# Design review: a minibinder for ribosomal protein uS8

Target, small ribosomal subunit protein uS8 from an unclassified Parcubacteria group organism: MSDPIAQALTAVLNSQAVRKPTAKVVYSKINYAVCKILEQYGFVDGVERAGKKDKKYLEVTLKYGADRLGVIHTVRRVSKPGKRVYAGYRELHWPQGVLIVVSTPDGIMAAHEAKKKKLGGELICSVS

Starting binder, 71 residues: MKIEIEKQEEMGNFMAWVNLDGNSFLFFIDKEGDKYVAHLALESKGKYSKEEIKEIAEEVAKEFVEKYILQ

Folding the sequences together gives this model.
Amino acid sequence: MSDPIAQALTAVLNSQAVRKPTAKVVYSKINYAVCKILEQYGFVDGVERAGKKDKKYLEVTLKYGADRLGVIHTVRRVSKPGKRVYAGYRELHWPQGVLIVVSTPDGIMAAHEAKKKKLGGELICSVS
Amino acid sequence: MKIEIEKQEEMGNFMAWVNLDGNSFLFFIDKEGDKYVAHLALESKGKYSKEEIKEIAEEVAKEFVEKYILQ
């Protein structure tokens, strides 16, 4: 089954694992939004649209810590094409140090932001 | 209580789905030091105390270890 979001997350992980400066991610509005949340929370250093209009992609600038290891340690695809996962805002929890990305009626945002705004949605992924 | 453990091969991680008395839970399973811990990510009805959730998480971690570590 096709899962472009899982493919994007895997591309970021794999590029980080081999110490590339950037990851090439298939462009989509949702992939762009997810990567921008990662940038906002410090998991990547930049997200740029690139390529030709008929072959757009995202160039994600990877972030490495002082130990030269990548800053992303764990990625989870939560909601999947074969098993969608939704939560109301009261149902949302997040472990310490874990970013959960939620698609809400007001856009894609971190779970803690969604809960503050009393918004539920689809649990896209987690990154820590 | 029903615990379903999901392995994500490409990402190398585990999650656990729990159903108990019509309530659904999602836990993220992580290794912390020498042991495995389950952390709550979703609870469908929010009627369980922090202590009750901790007990569920401990059972999830126990079942994970029995099925995936000690097998």

The site spans a helical patch around target Leu9, the strand carrying Arg76, and the stretch from Glu91 to Pro95. The binder meets it with four strands and a loop. Nothing here is measured: all structures and binding effects are model predictions.

Each candidate mutates the parent, the best design so far. Mutated residues are always the binder's, and the partners they touch are the target's.

## Candidate 1

Proline replaces Glu6, which salt-bridges target Lys80; tyrosine replaces Phe28, which rests against Arg76, Val78 and Ile100; valine replaces Ile29, whose backbone bonds to Arg76. The variant shows greatly reduced predicted binding. No reliable pose emerges, though proline plausibly disturbs the first strand.

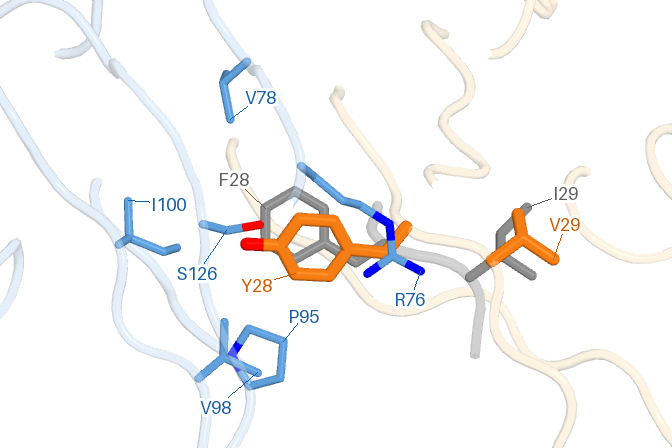
Tyrosine at 28 and valine at 29 near target Arg76, Val78 and Ile100, with old side chains gray, new ones orange and target residues blue. The close-ups each come from a single predicted structure, whose polar contacts are dashed; the description keeps to bonds found in a majority of the models.

## Candidate 2

Isoleucine replaces Asn13, which bonds to target Val75's backbone, while phenylalanine and methionine replace Leu40 and Ala41, both against His93. Binding drops sharply, per the model. The complex is too uncertain to read, but isoleucine cannot make asparagine's side-chain hydrogen bond.

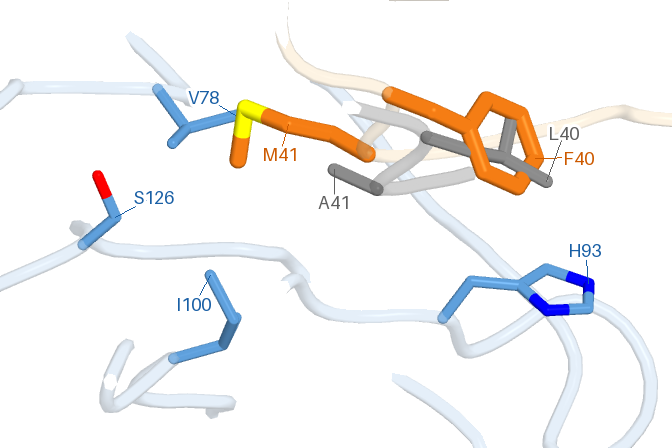
Phenylalanine at 40 and methionine at 41 near target His93 and Ile100.

## Candidate 3

What arginine in place of Asn13 and leucine in place of Ile29, both partners of target Arg76, produce is far weaker predicted binding. The binder finds no dependable placement. A positive charge beside Arg76 may contribute.

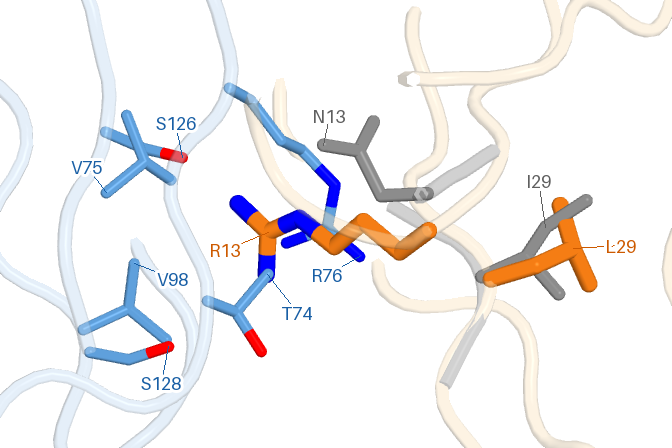
Arginine at 13 and leucine at 29, overlaid on the parent's pose near target Val75 and Arg76.

## Candidate 4

Alanine replaces loop residue Met11, nestled against target Ala6, Leu9 and Val75, and glutamine replaces Glu43, backbone-paired with Glu91. Versus the parent, this is probably a much weaker binder. The pairing survives, but alanine only grazes Leu13 and Val75, suggesting a hydrophobic patch left unfilled.

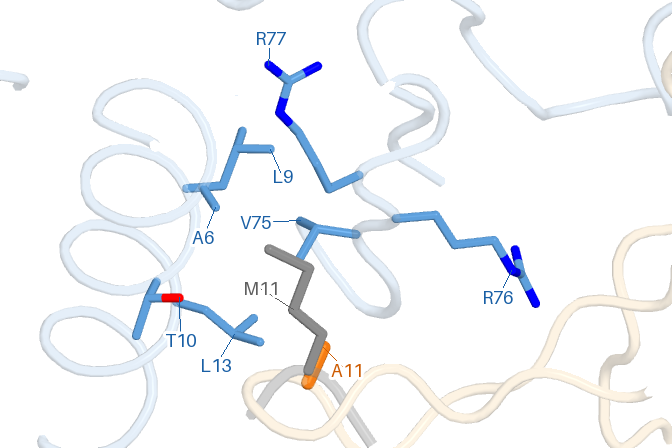
Alanine at 11 near target Leu9, Leu13 and Val75.

## Candidate 5

Glutamine replaces Glu6, the partner of target Lys80; tryptophan replaces Gln8, bonded to Arg77's backbone; aspartate replaces Phe14, whose backbone bonds to Arg76. Should these be adopted, the model expects a far weaker hold. No trustworthy pose results; losing polar anchors or destabilizing the sheet could explain it.

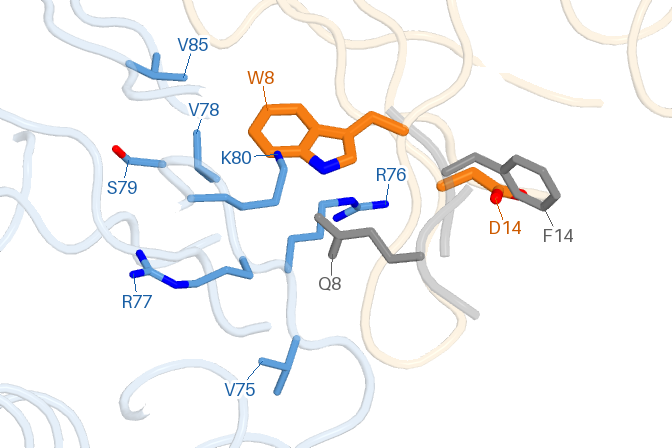
Tryptophan at 8 and aspartate at 14, overlaid on the parent's pose near target Arg76, Arg77 and Lys80.

## Candidate 6

This candidate has phenylalanine in place of Met11, on the target's Leu9 patch, and lysine in place of Leu42, which touches Ala87. It shows improved predicted binding and becomes the parent. Phe11 reaches Leu13, while Lys42 bonds to Tyr86's backbone and lies against Ala87 and Glu91. Fuller hydrophobic coverage and the new bond may both help.

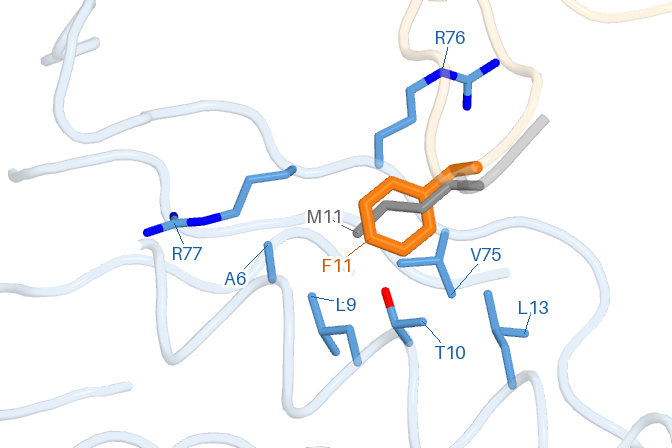
Phenylalanine at 11 among target Ala6, Leu9, Leu13 and Val75.

## Candidate 7

Lysine replaces Asn13 and glutamine replaces Lys42, which bond to the backbones of target Val75 and Tyr86 respectively. Modelled binding falls steeply. Lys13 touches Thr74 and Arg76, and Gln42 shifts to Leu123. Both hydrogen bonds disappear, a likely cause.

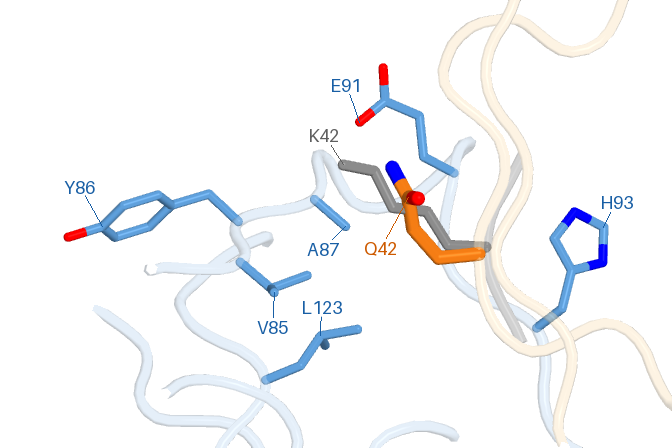
Glutamine at 42 near target Tyr86, Glu91 and Leu123.

## Candidate 8

Tyrosine replaces Asn13, beside target Val75, and lysine and leucine replace Leu40 and Ala41, beside His93. The predicted result is much weaker binding. Tyr13 bonds to Arg77's backbone and Leu41 reaches Val78, but binder Gln8 leaves Arg77 and binder Phe14 loses its bond to Arg76. The added bulk may displace existing contacts.

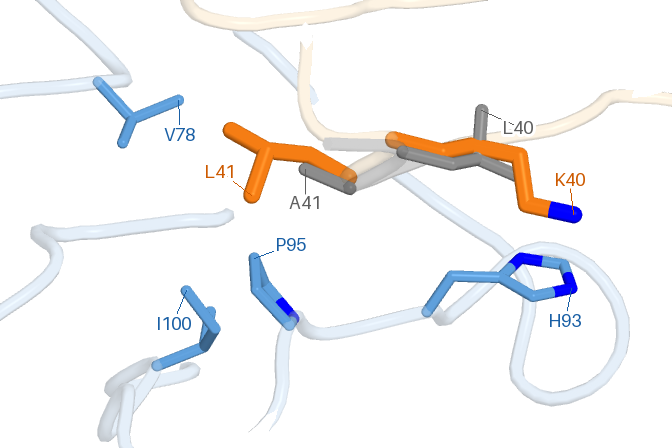
Lysine at 40 and leucine at 41 near target Val78 and His93.

## Candidate 9

Glutamine replaces Leu26, which brushes target Val78, and proline replaces Lys42, the partner of Tyr86. Against the parent, this is probably a far weaker binder. Its placement is unresolved, but proline lacks lysine's reach and may distort the strand that pairs with the target.

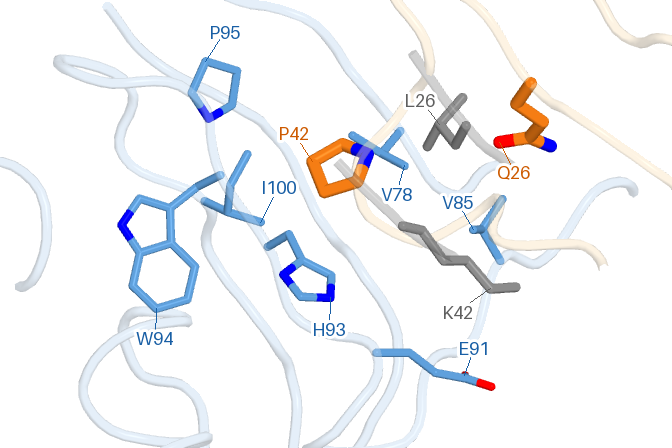
Glutamine at 26 and proline at 42 near target Val78, Glu91 and His93.

## Candidate 10

Leucine replaces Ile29, valine replaces Lys42 and alanine replaces Glu43, which bond to target Arg76, Tyr86 and Glu91 respectively. With these adopted, the target is expected to be held more weakly. The backbone bonds at 29 and 43 persist, but Val42 keeps only Ala87, again suggesting that lysine's reach matters.

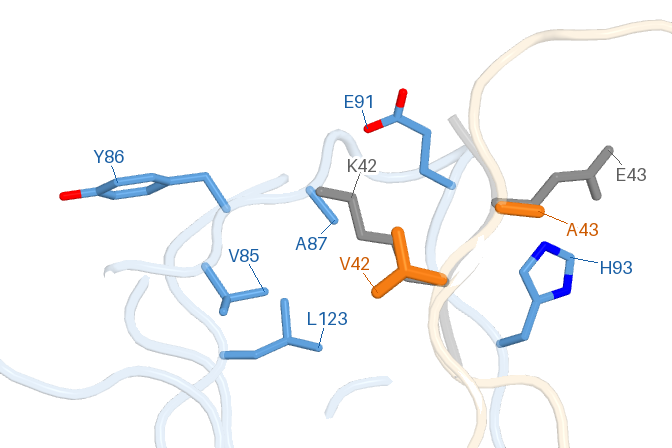
Valine at 42 and alanine at 43 near target Tyr86, Ala87 and Glu91.

## Candidate 11

Lysine replaces Met15, which lies against target Arg76 and Val78, and asparagine replaces Glu43, paired with Glu91. The variant shows heavily reduced predicted binding. Lys15 bonds to the backbones of Arg77 and Val78, but binder Phe14 loses its bond to Arg76. Nonpolar contact probably suits this basic stretch better than another positive charge.

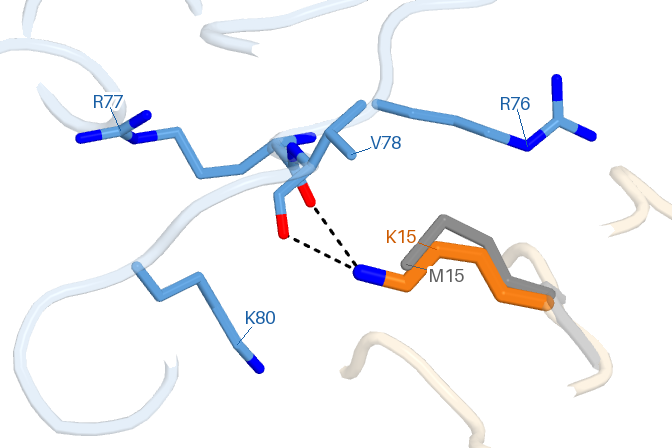
Lysine at 15 near target Arg76, Arg77 and Val78.

## Candidate 12

Serine replaces Phe28, spread across target Val78 and its neighbors; isoleucine replaces His39, against Pro95; histidine replaces Ser44, just reaching Glu91. Binding drops sharply, per the model. No credible complex forms, and losing the central aromatic ring is a plausible reason.

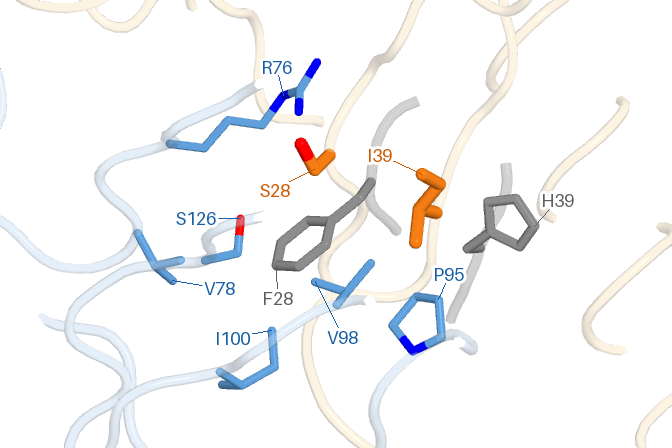
Serine at 28 and isoleucine at 39 near target Val78, Pro95 and Ile100.

## Candidate 13

Arginine replaces Glu10, which skims target Ala6; valine replaces Ile29, bonded to Arg76; phenylalanine replaces Leu40, against His93. Together they produce far weaker predicted binding. Arg10 touches Ala6 and Thr10, but binder Ala41 and Lys42 lose their bonds to His93 and Tyr86. Phe40 still meets His93 and may pry the adjoining strand away.

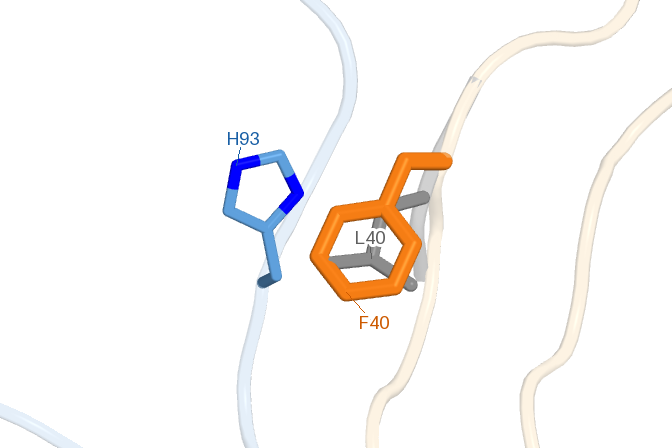
Phenylalanine at 40 beside target His93.

## Candidate 14

Asparagine replaces Gln8, bonded to target Arg77; aspartate replaces His39, against Pro95; valine replaces Ala41, backbone-paired with His93. This is probably a stronger binder than the parent, and all three mutations carry forward. Those contacts largely persist, and Val41 adds Ile100, although binder Phe28 leaves Pro95. Valine may fill space that methionine and leucine overfill, but its effect is not isolated.

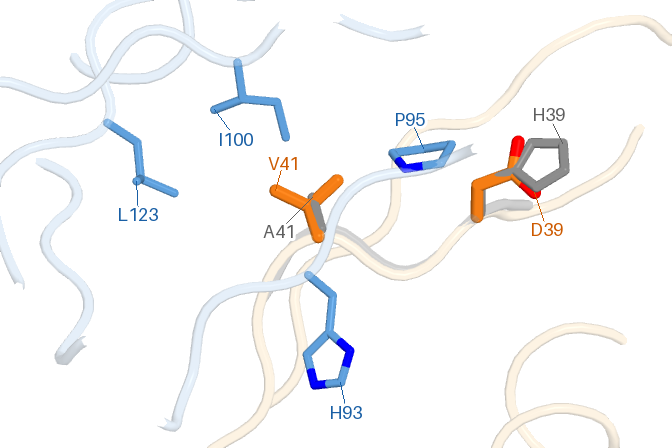
Aspartate at 39 and valine at 41 near target His93, Pro95 and Ile100.

## Candidate 15

Asparagine replaces Gly12, which has no lasting target contact, and aspartate replaces Lys45, at the fringe of Glu91. Should these be adopted, the predicted hold is about equally tight, so the parent stays. Asn12 remains uninvolved, and Asp45 sits near the like-charged Glu91 at little apparent cost, perhaps because this loop is peripheral.

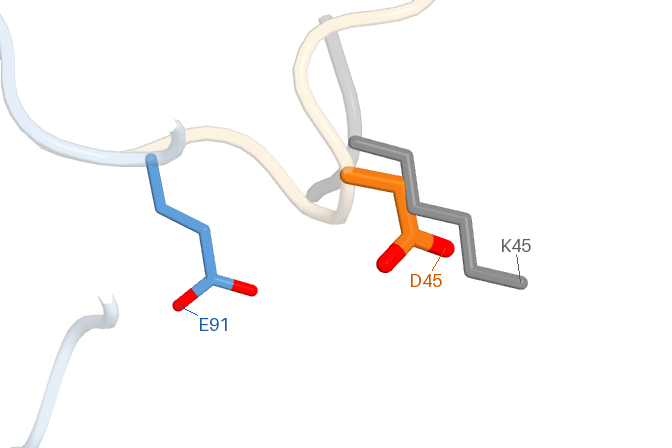
Aspartate at 45 near target Glu91.

## Candidate 16

With aspartate in place of Ile29, backbone-bonded to target Arg76, and histidine in place of Lys45, near Glu91, the variant shows greatly reduced predicted binding. The pose is unreliable. Since 45 appears to tolerate aspartate, suspicion falls on 29, where isoleucine may support the fold.

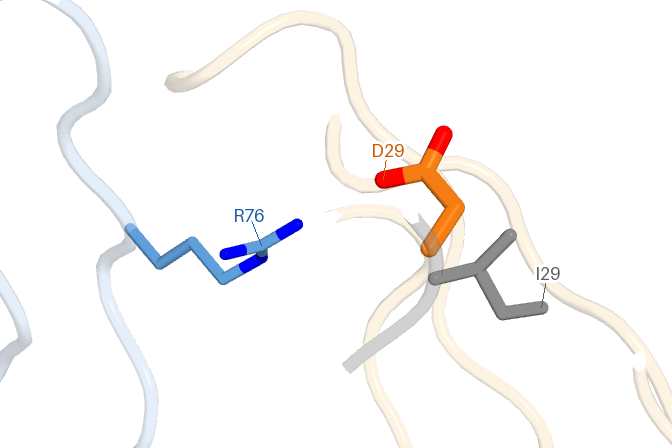
Aspartate at 29, overlaid on the parent's pose near target Arg76.

## Candidate 17

Phenylalanine replaces Trp17, against target Lys83 and Val85; threonine replaces Ser24, which has no steady partner; lysine replaces Glu43, against Glu91 and His93. Binding rises, per the model, and this becomes the parent. Contacts at the mutated positions are unchanged, while binder Glu4 gains a salt bridge to Lys83 and binder Phe11 touches Arg76. Lys43 may complement Glu91's charge, though no salt bridge appears there.

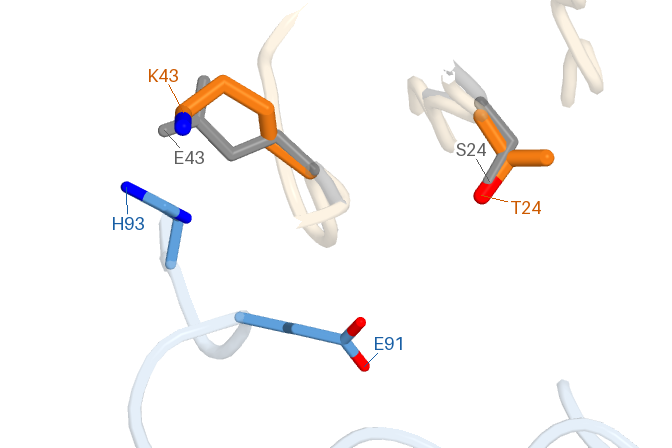
Lysine at 43 and threonine at 24, with target Glu91 and His93.

## Candidate 18

Arginine replaces Ile29, bonded to target Arg76; glutamate replaces Asp39, against Pro95; arginine replaces Lys45, near Glu91. What these produce is far weaker predicted binding. No pose is firm enough to explain why, though a charge at 29 may again upset the fold.

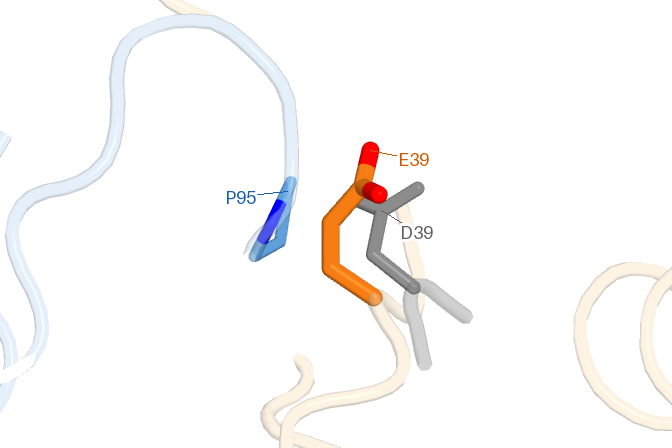
Glutamate at 39 near target Pro95.

## The resulting design

Candidate 17 is the best overall, predicted to bind far better than the start and with a confidently modelled interface. It carries Asn8, Phe11, Phe17, Thr24, Asp39, Val41, Lys42 and Lys43.

Final sequence: MKIEIEKNEEFGNFMAFVNLDGNTFLFFIDKEGDKYVADLVKKSKGKYSKEEIKEIAEEVAKEFVEKYILQ

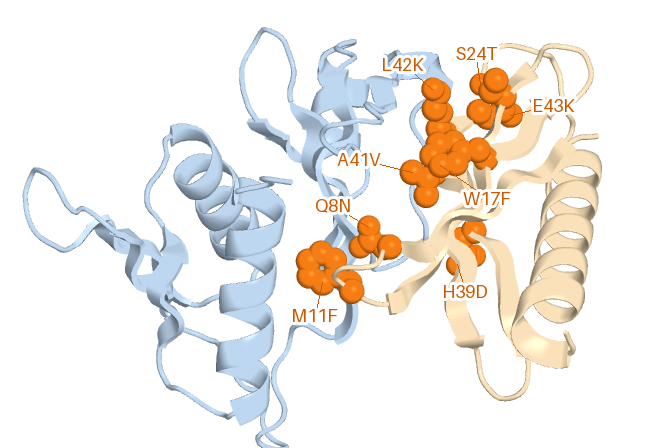
The final complex, with the target pale blue, the binder pale orange and side chains that differ from the start as orange spheres.

## What the predictions favor

Because mutations always come in groups, single-position preferences are inferences. Around target Arg76, the predictions favor asparagine at binder position 13, backbone bonds from 14 and 29, and a salt bridge from Asp30. Binder Glu4 and Glu6 complement target Lys83 and Lys80, and Asn8 bonds to Arg77's backbone.

The nonpolar patches favor substantial side chains: phenylalanine at 11 for target Leu9 and Leu13, Met15 and Phe28 for Val78, and an aromatic at 17 for Val85. The fourth strand pairs with target His93 and Glu91, favoring compact valine at 41 and lysines at 42 and 43.

The predictions argue against shrinking binder positions 11 or 28, proline in the strands, lysine or arginine at 13, lysine at 15, and extra bulk at 40 or beyond valine at 41. Every candidate that replaces Asn13, Ile29 or Leu40 fares worse, even with a conservative change at 29, so these are best kept.